# Tuning a minibinder against a bacterial DUF1273 protein

The surface covered by this 63-residue minibinder centred on an exposed strand of the target, a bacterial DUF1273 domain-containing protein. Beside that strand lay a patch of hydrophobic side chains bordered by arginines. Every structure and binding outcome here was computed, and none was measured in an experiment.

Target sequence: MANEAELRLHRCCFTGHRPEKLNRSEVEIKKDLEGAILQAIDDGFVTFITGMARGVDIWAGEIILQLRKNNPNLHLIAASPYDGFESRWSADWQRRYKDILDQADLVRFVCNGYSKSCFQIRNEWMVNRSARVIAVYNGEPGGTRNTIEYAERNKVECFKI

Starting binder: QARALRFRVRLRGRSDEEQREAKRRVIDEVRAEASESESDDEIEERETDAFMYLFFDNEDANQ

Here is the predicted structure of the unmutated complex.
């Protein structure tokens, strides 16, 4: 049986600022996300883990589901911090979240519910199971920066876009 | 027993019967190996990791 260290080499996760904190259009970000995903596929990555947050995470999940139509070997894992994470979002974001959950190969609700640490716990869960992080990052402090720093301390390669 | 699992798995390309059997096998094997001191959360983590190892990274569902 192949061990986790070997299988992990094929997994890539995502992090990124919420859309309210970015001064880039959704179209521009999704173009860059797709490019980074295609590069990861070319580099041998087959499994993609999204944190399910509005913005980058949902966009990345949607891109993977589209690419999976013509590359069925791609797998999508949805790592949501807790069940009901989307409950206060707009109807459009809730629908997109649910569409990803319905189509993902694995859905994990990492914590039992909201806590001050649940987002960091979810982020570390993803990085611990990945060999690459694709990060949409503007240099500002916050959860994305914390995740990048965690990945770097653990020698997980970050692709910043 | 009635505890809601905090994960879901979809094994694309397999019949409903094959998926049920594969899921049951993995869960039963992990639970049979679980120590008395392991929490439900620790057991579920091992279940999710087992699904990733067996079905997503480089092997078919009939492992």
């Amino acid at each position: 049986m192949a061990n986790e260290a070997e299988l992990r080499l094929h997994r890539c996760c995502f992090t990124g600022h919420r859309p309210e904190k970015l001064n880039r259009s959704e179209v521009e970000i999704k173009k860059d996300l797709e490019g980074a995903i295609l590069q990861a596929i070319d580099d041998g990555f087959v499994t993609f883990i999204t944190g399910m947050a509005r913005g980058v995470d949902i966009w990345a999940g949607e891109i993977i589901l589209q690419l999976r139509k013509n590359n069925p070997n791609l797998h999508l894992i949805a790592a949501s911090p807790y069940d009901g994470f989307e409950s206060r979002w707009s109807a459009d974001w809730q629908r997109r979240y649910k569409d990803i959950l319905d189509q993902a190969d694995l859905v994990r609700f990492v914590c039992n519910g909201y806590s001050k640490s649940c987002f960091q716990i979810r982020n570390e869960w993803m990085v611990n199971r990945s060999a690459r992080v694709i990060a949409v990052y503007n240099g500002e402090p916050g959860g994305t920066r914390n995740t990048i720093e965690y990945a770097e301390r653990n020698k997980v390669e970050c692709f910043k876009i | 027993q009635a505890r809601a699992l905090r994960f879901r798995v979809r094994l694309r390309g397999r019949s409903d019967e094959e998926q049920r059997e594969a899921k049951r096998r993995v869960i039963d094997e992990v639970r049979a190996e679980a120590s008395e001191s392991e929490s439900d959360d620790e057991i579920e983590e091992r279940e999710t990791d087992a699904f990733m190892y067996l079905f997503f990274d480089n092997e078919d569902a009939n492992q």

The binder's first strand and flanking residues paired with the target's backbone from D105 to F109. Its second helix covered target L106, I77 and W125, with binder E44, E45 and D49 forming salt bridges to target R108 and R129. Each variant was made from the best design so far and compared with it. All mutations were in the binder.

## The paired strand and neighbouring helix

R8Y ranked lower than the starting design. Binder R8 had shared a backbone hydrogen bond with target V107 while resting against F109. The tyrosine variant could not be placed with confidence, so its contacts were unknown, though a rigid ring may have fitted less easily than a flexible chain.

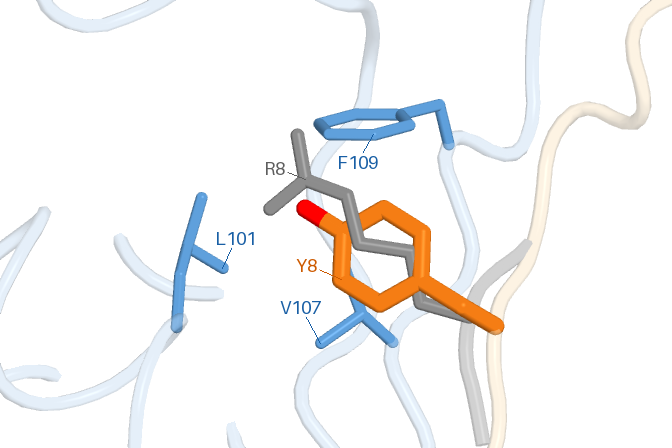
R8Y near target L101, V107 and F109, with the old side chain in gray, the new one in orange and target residues in blue. Throughout, dashed lines are the polar contacts of just the one model drawn; the text goes by what most predictions agree on, which may be fewer bonds.

Combining R8K with Y53E reduced predicted binding. K8 kept the backbone bond to target V107 but lost touch with F109, while helix residue E53 still met target L7, as the tyrosine had. Binder E45 also lost its bonds to target R108 and W125. Neither mutation could be blamed individually, and the starting design stayed.

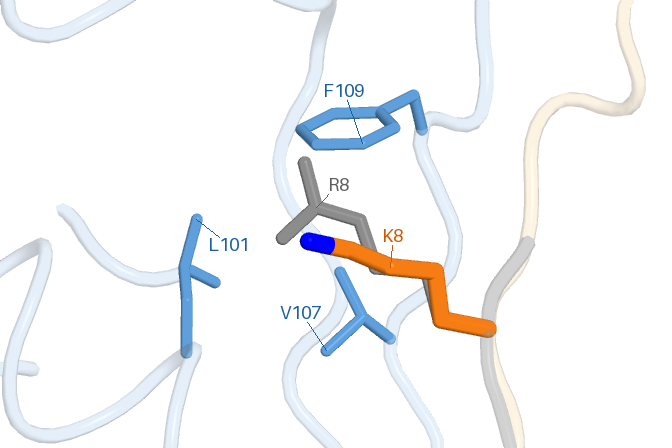
R8K beside target L101, V107 and F109.

With F7Y, predicted binding improved. Both rings lay against target R108, a common arrangement for an aromatic group and an arginine. The added hydroxyl made no new hydrogen bond to the target, so the contacts left the gain unexplained. This became the best design so far.

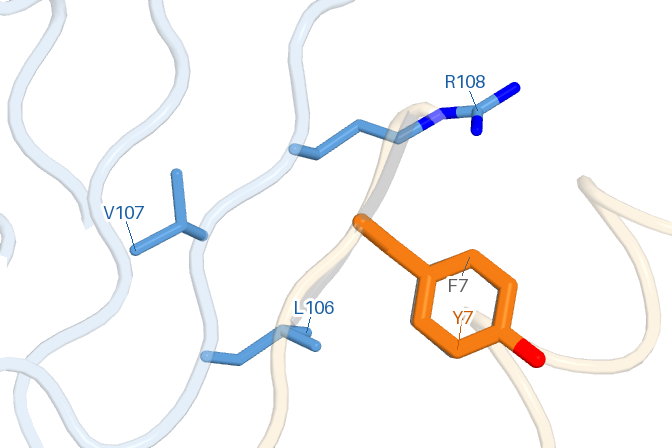
F7Y next to target L106, V107 and R108.

D49Y left predicted binding about the same and was not kept. The helix aspartate had formed a salt bridge with target R129. Tyrosine instead hydrogen-bonded to that arginine and pressed against both it and target E4, which may have made up for the lost charge pair.

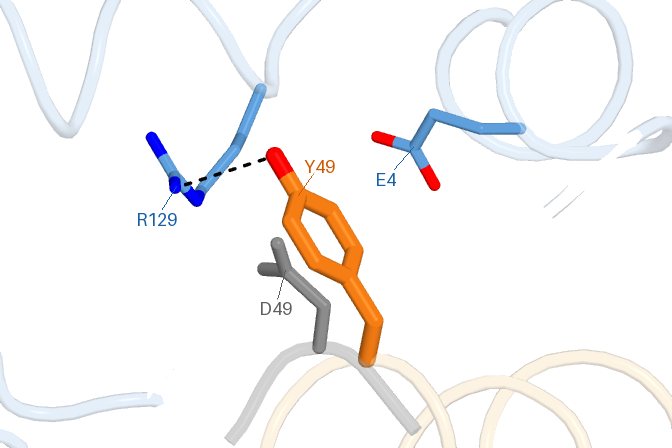
D49Y with target E4 and R129.

The V9K variant ranked far lower. Binder V9, in the strand, had only grazed target D105 and L106, yet with lysine there was no reliable model of the complex. Valine favours strands, so a long, charged replacement may have unsettled the binder's own structure or sat poorly near the target leucine.

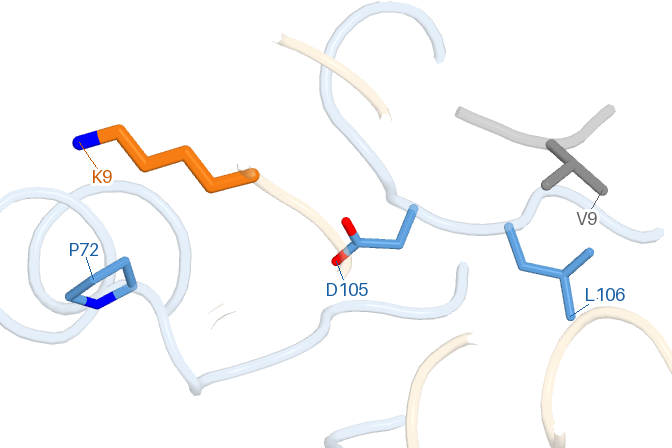
V9K, overlaid on the earlier design's pose, near target P72, D105 and L106.

For Y7S, predicted binding was essentially unchanged. Serine traded the ring's contact with target R108 for a hydrogen bond to it, and binder T48 lost contact with target L106. An aromatic group was apparently not required at position 7, but Y7 was retained.

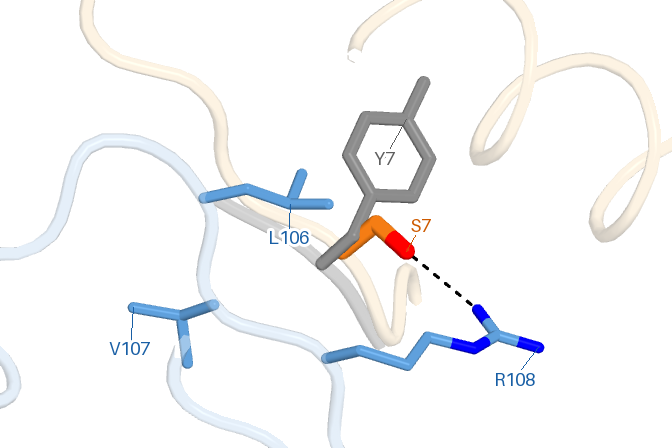
Y7S alongside target L106, V107 and R108.

T48D sharply reduced predicted binding. This helix threonine had nestled among target L106, R108 and W125, and the aspartate variant had no dependable pose. Despite the nearby arginine, a carboxylate was probably costly to bury against leucine and tryptophan, where threonine's methyl group could sit comfortably.

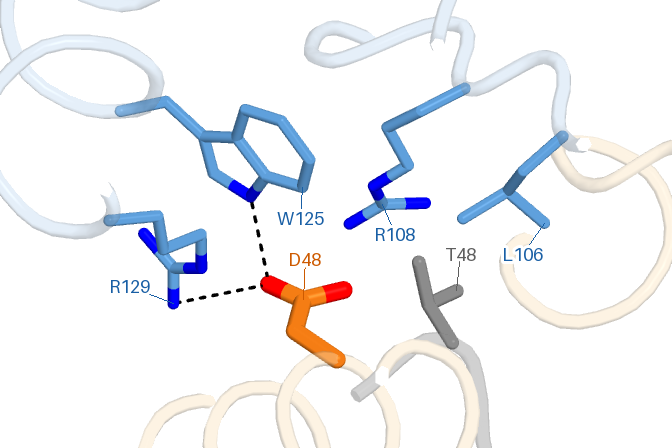
T48D among target L106, R108, W125 and R129.

Y7N ranked lower. Like serine, asparagine replaced the ring contact with a hydrogen bond to target R108, and binder T48 again came away from target L106. Such similar contacts did not explain why the two polar residues fared differently. Y7 stayed in place.

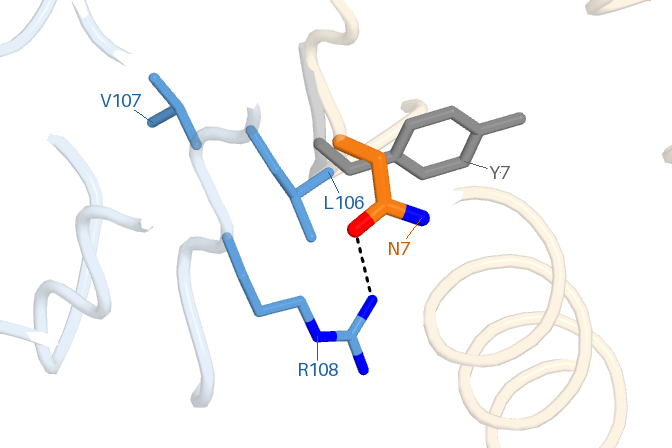
Y7N beside target L106, V107 and R108.

## The helix and the loop beyond it

On its own, Y53E left predicted binding roughly unchanged and was not adopted. The tyrosine had touched target E4 and L7 in the best design so far, whereas glutamate reached only L7. The ring therefore seemed to contribute little that was essential.

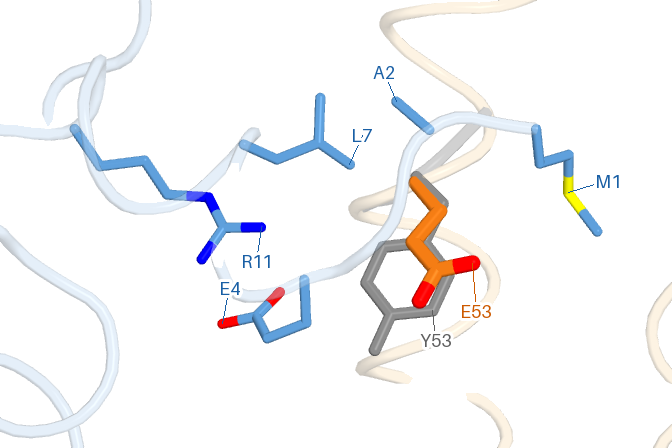
Y53E facing target M1, A2, E4, L7 and R11.

Predicted binding was greatly reduced by D49W. The salt bridge from binder D49 to target R129 was no longer possible, and the complex could not be modelled confidently. Since tyrosine had been tolerated, charge loss alone was an unlikely cause. Tryptophan may have been too bulky, or unable to accept a hydrogen bond from the arginine as tyrosine could.

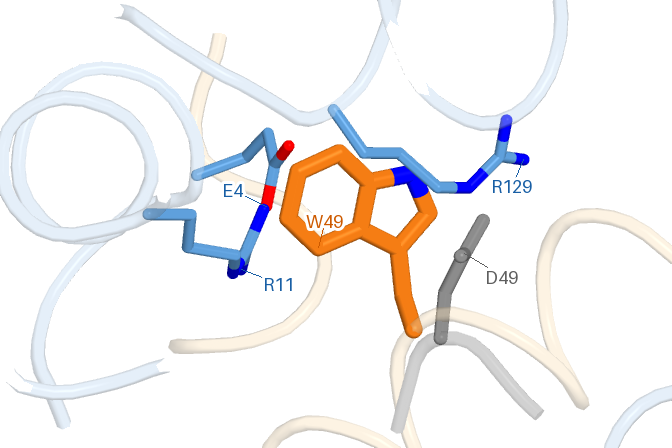
D49W, superimposed on the earlier design's pose, near target E4, R11 and R129.

F56W ranked about level with the best design so far. In that design, the loop phenylalanine only brushed target V46 and T47. The larger tryptophan lay against target L7, H10 and V46, but the extra contact brought no predicted benefit, and F56 remained.

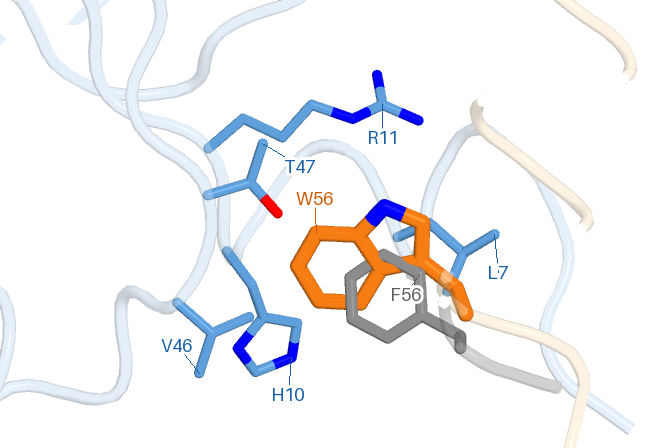
F56W near target L7, H10, R11, V46 and T47.

Y53R ranked far higher and was carried forward. Arginine touched the same target residues as tyrosine, E4 and L7, and binder D57 gained a hydrogen bond to target N73. Arginine's hydrocarbon stem could cover the leucine while its positive tip complemented E4. That explanation was tentative, since no salt bridge appeared and glutamate alone had carried no clear penalty here.

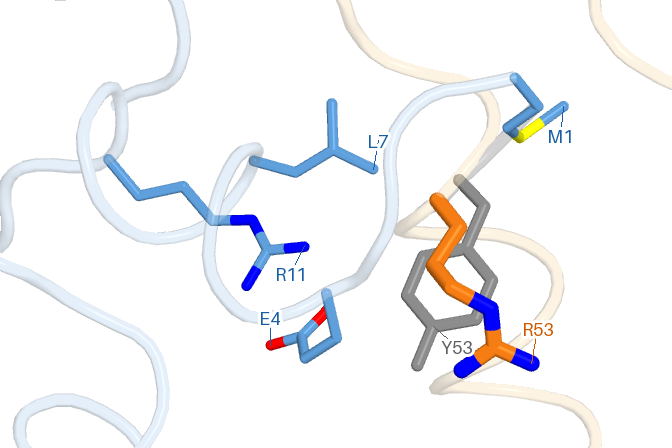
Y53R facing target M1, E4, L7 and R11.

## The strand edge near target F109

Together, R6H and R8Q strongly reduced predicted binding. Binder R6 had hydrogen-bonded to the backbone of target F109 and V110 and rested along F109, C111 and N112. Histidine kept only the backbone pairing with F109 and a hydrogen bond to N112. Q8 preserved the backbone bond to target V107 but lost the side-chain contacts with V107 and F109. The shorter residues probably covered this edge less well, though their separate effects were unknown. Both arginines stayed.

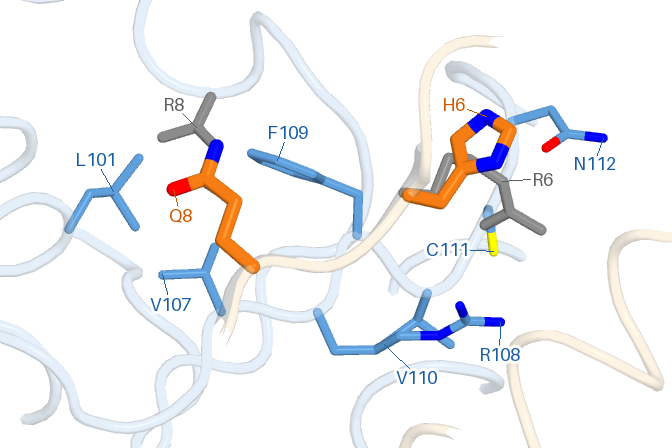
R6H and R8Q along target V107, R108, F109, V110, C111 and N112.

R8K alone left predicted binding about unchanged and was not taken up. Lysine maintained the backbone bond to target V107 without arginine's side-chain contacts to V107 and F109. Those contacts therefore looked dispensable, at least with a flexible, positive residue in place.

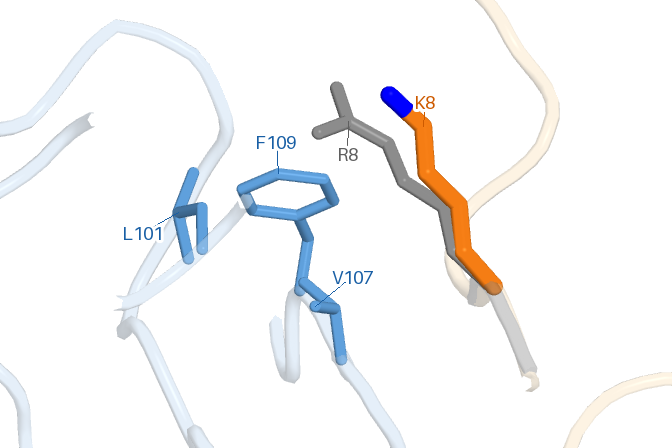
R8K near target L101, V107 and F109.

## The binder's C-terminal loop and adjoining contacts

N58G made no appreciable difference to predicted binding. Neither asparagine nor glycine had a persistent contact with the target at this loop position, which fitted the neutral result. N58 was kept.

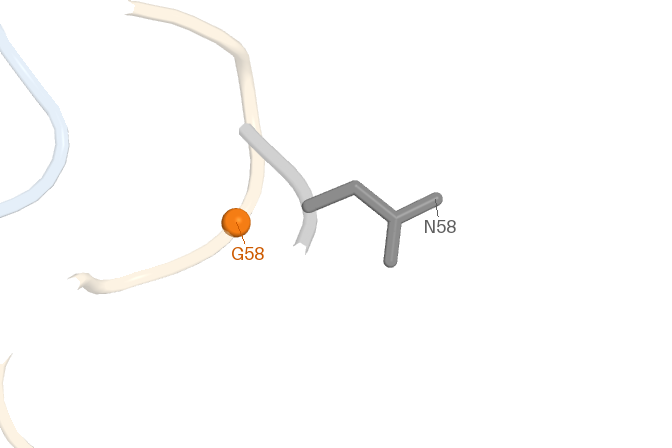
N58G, with no target residue close enough to be drawn.

M52I with D57G improved predicted binding, and both were carried forward. Helix residue M52 had reached target R11, I77, L106, W125 and R129, while the more compact isoleucine touched only R11 and I77. D57 had contacted target V46 and N73, whereas glycine made a backbone hydrogen bond to H75.

The neighbouring loop residues shifted too. Binder F55 left the target surface, and F56 gained contact with target H75 and a backbone bond to T47. Glycine's flexibility may have let the loop settle better, but neither mutation was tested alone.

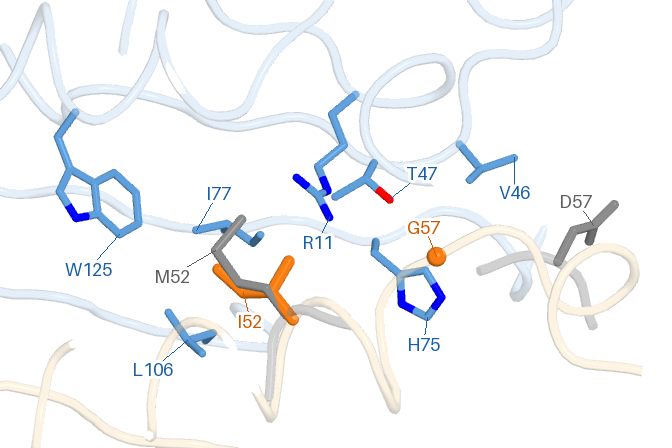
M52I and D57G with target R11, V46, T47, H75, I77, L106 and W125.

On this updated design, R8K again ranked about the same. Lysine kept the backbone bond to target V107 and gave up the side-chain contacts with V107 and F109, while binder R10 gained a hydrogen bond to the backbone of target L101. R8 was retained.

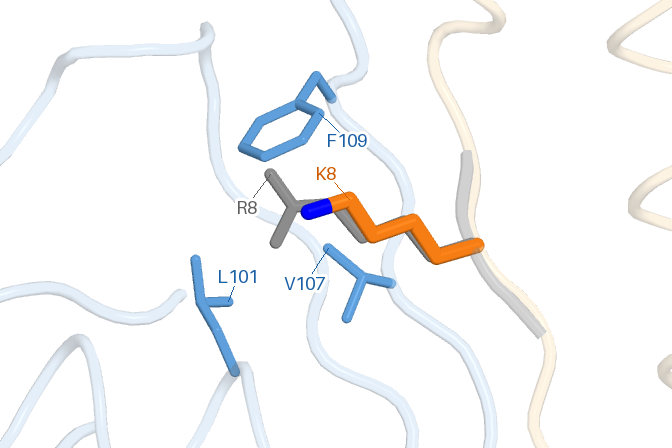
R8K in the updated design, beside target L101, V107 and F109.

F51L ranked far lower and was dropped. Both phenylalanine and leucine made only marginal contact with target L106, but losses appeared elsewhere: binder R6 to the backbone of target C111, Y7 to target R108, and G57 to target H75. The ring may have supported the binder's own core, holding the strand, helix and loop in position.

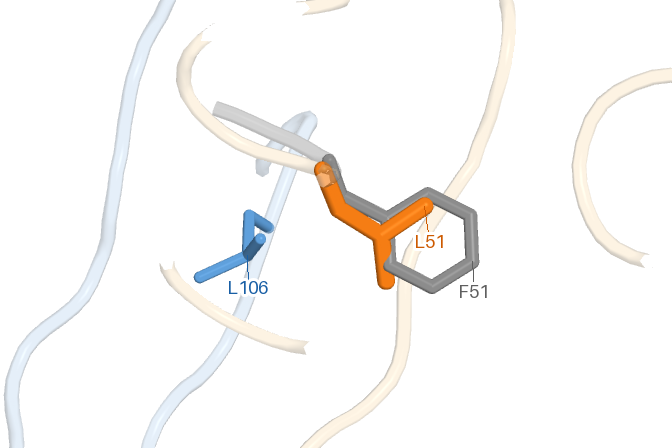
F51L near target L106.

## The assembled interface

The best design overall carried F7Y, M52I, Y53R and D57G. It ranked far higher than the start, and its interface was predicted with confidence.

Final binder: QARALRYRVRLRGRSDEEQREAKRRVIDEVRAEASESESDDEIEERETDAFIRLFFGNEDANQ

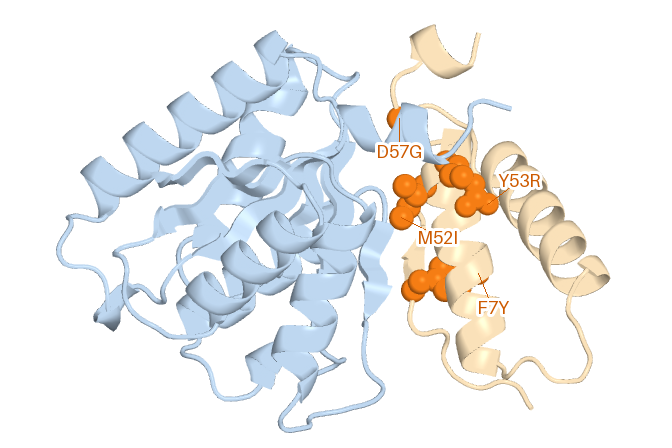
The whole final complex, with the target in pale blue, the binder in pale orange and side chains that differ from the start as orange spheres.

## What this target wants from a binder

The predictions favoured backbone pairing along the target's exposed strand, with binder positions 6, 8 and 10 meeting target F109, V107 and D105. Binder R6 added hydrogen bonds along that edge, and R12 formed a salt bridge with target D105. Arginine or lysine served at position 8, and tyrosine or serine at position 7.

On the helix, the preferred model paired binder D41, E44, E45 and D49 with target R108 and R129, although tyrosine could stand in at 49. Small, uncharged T48 sat against target L106 and W125, and hydrophobic I52 against I77. Arginine at 53, facing target E4 and L7, gave the largest predicted gain from a single mutation. G57, favoured in combination with I52, bonded to target H75 through its backbone.

The predictions argued against aspartate at 48, lysine at 9, tryptophan at 49, tyrosine at 8, asparagine at 7, and the pairs R6H with R8Q and R8K with Y53E. They also favoured keeping F51. Like V9, it hardly touched the target when it was mutated, yet replacing it was predicted to be very costly.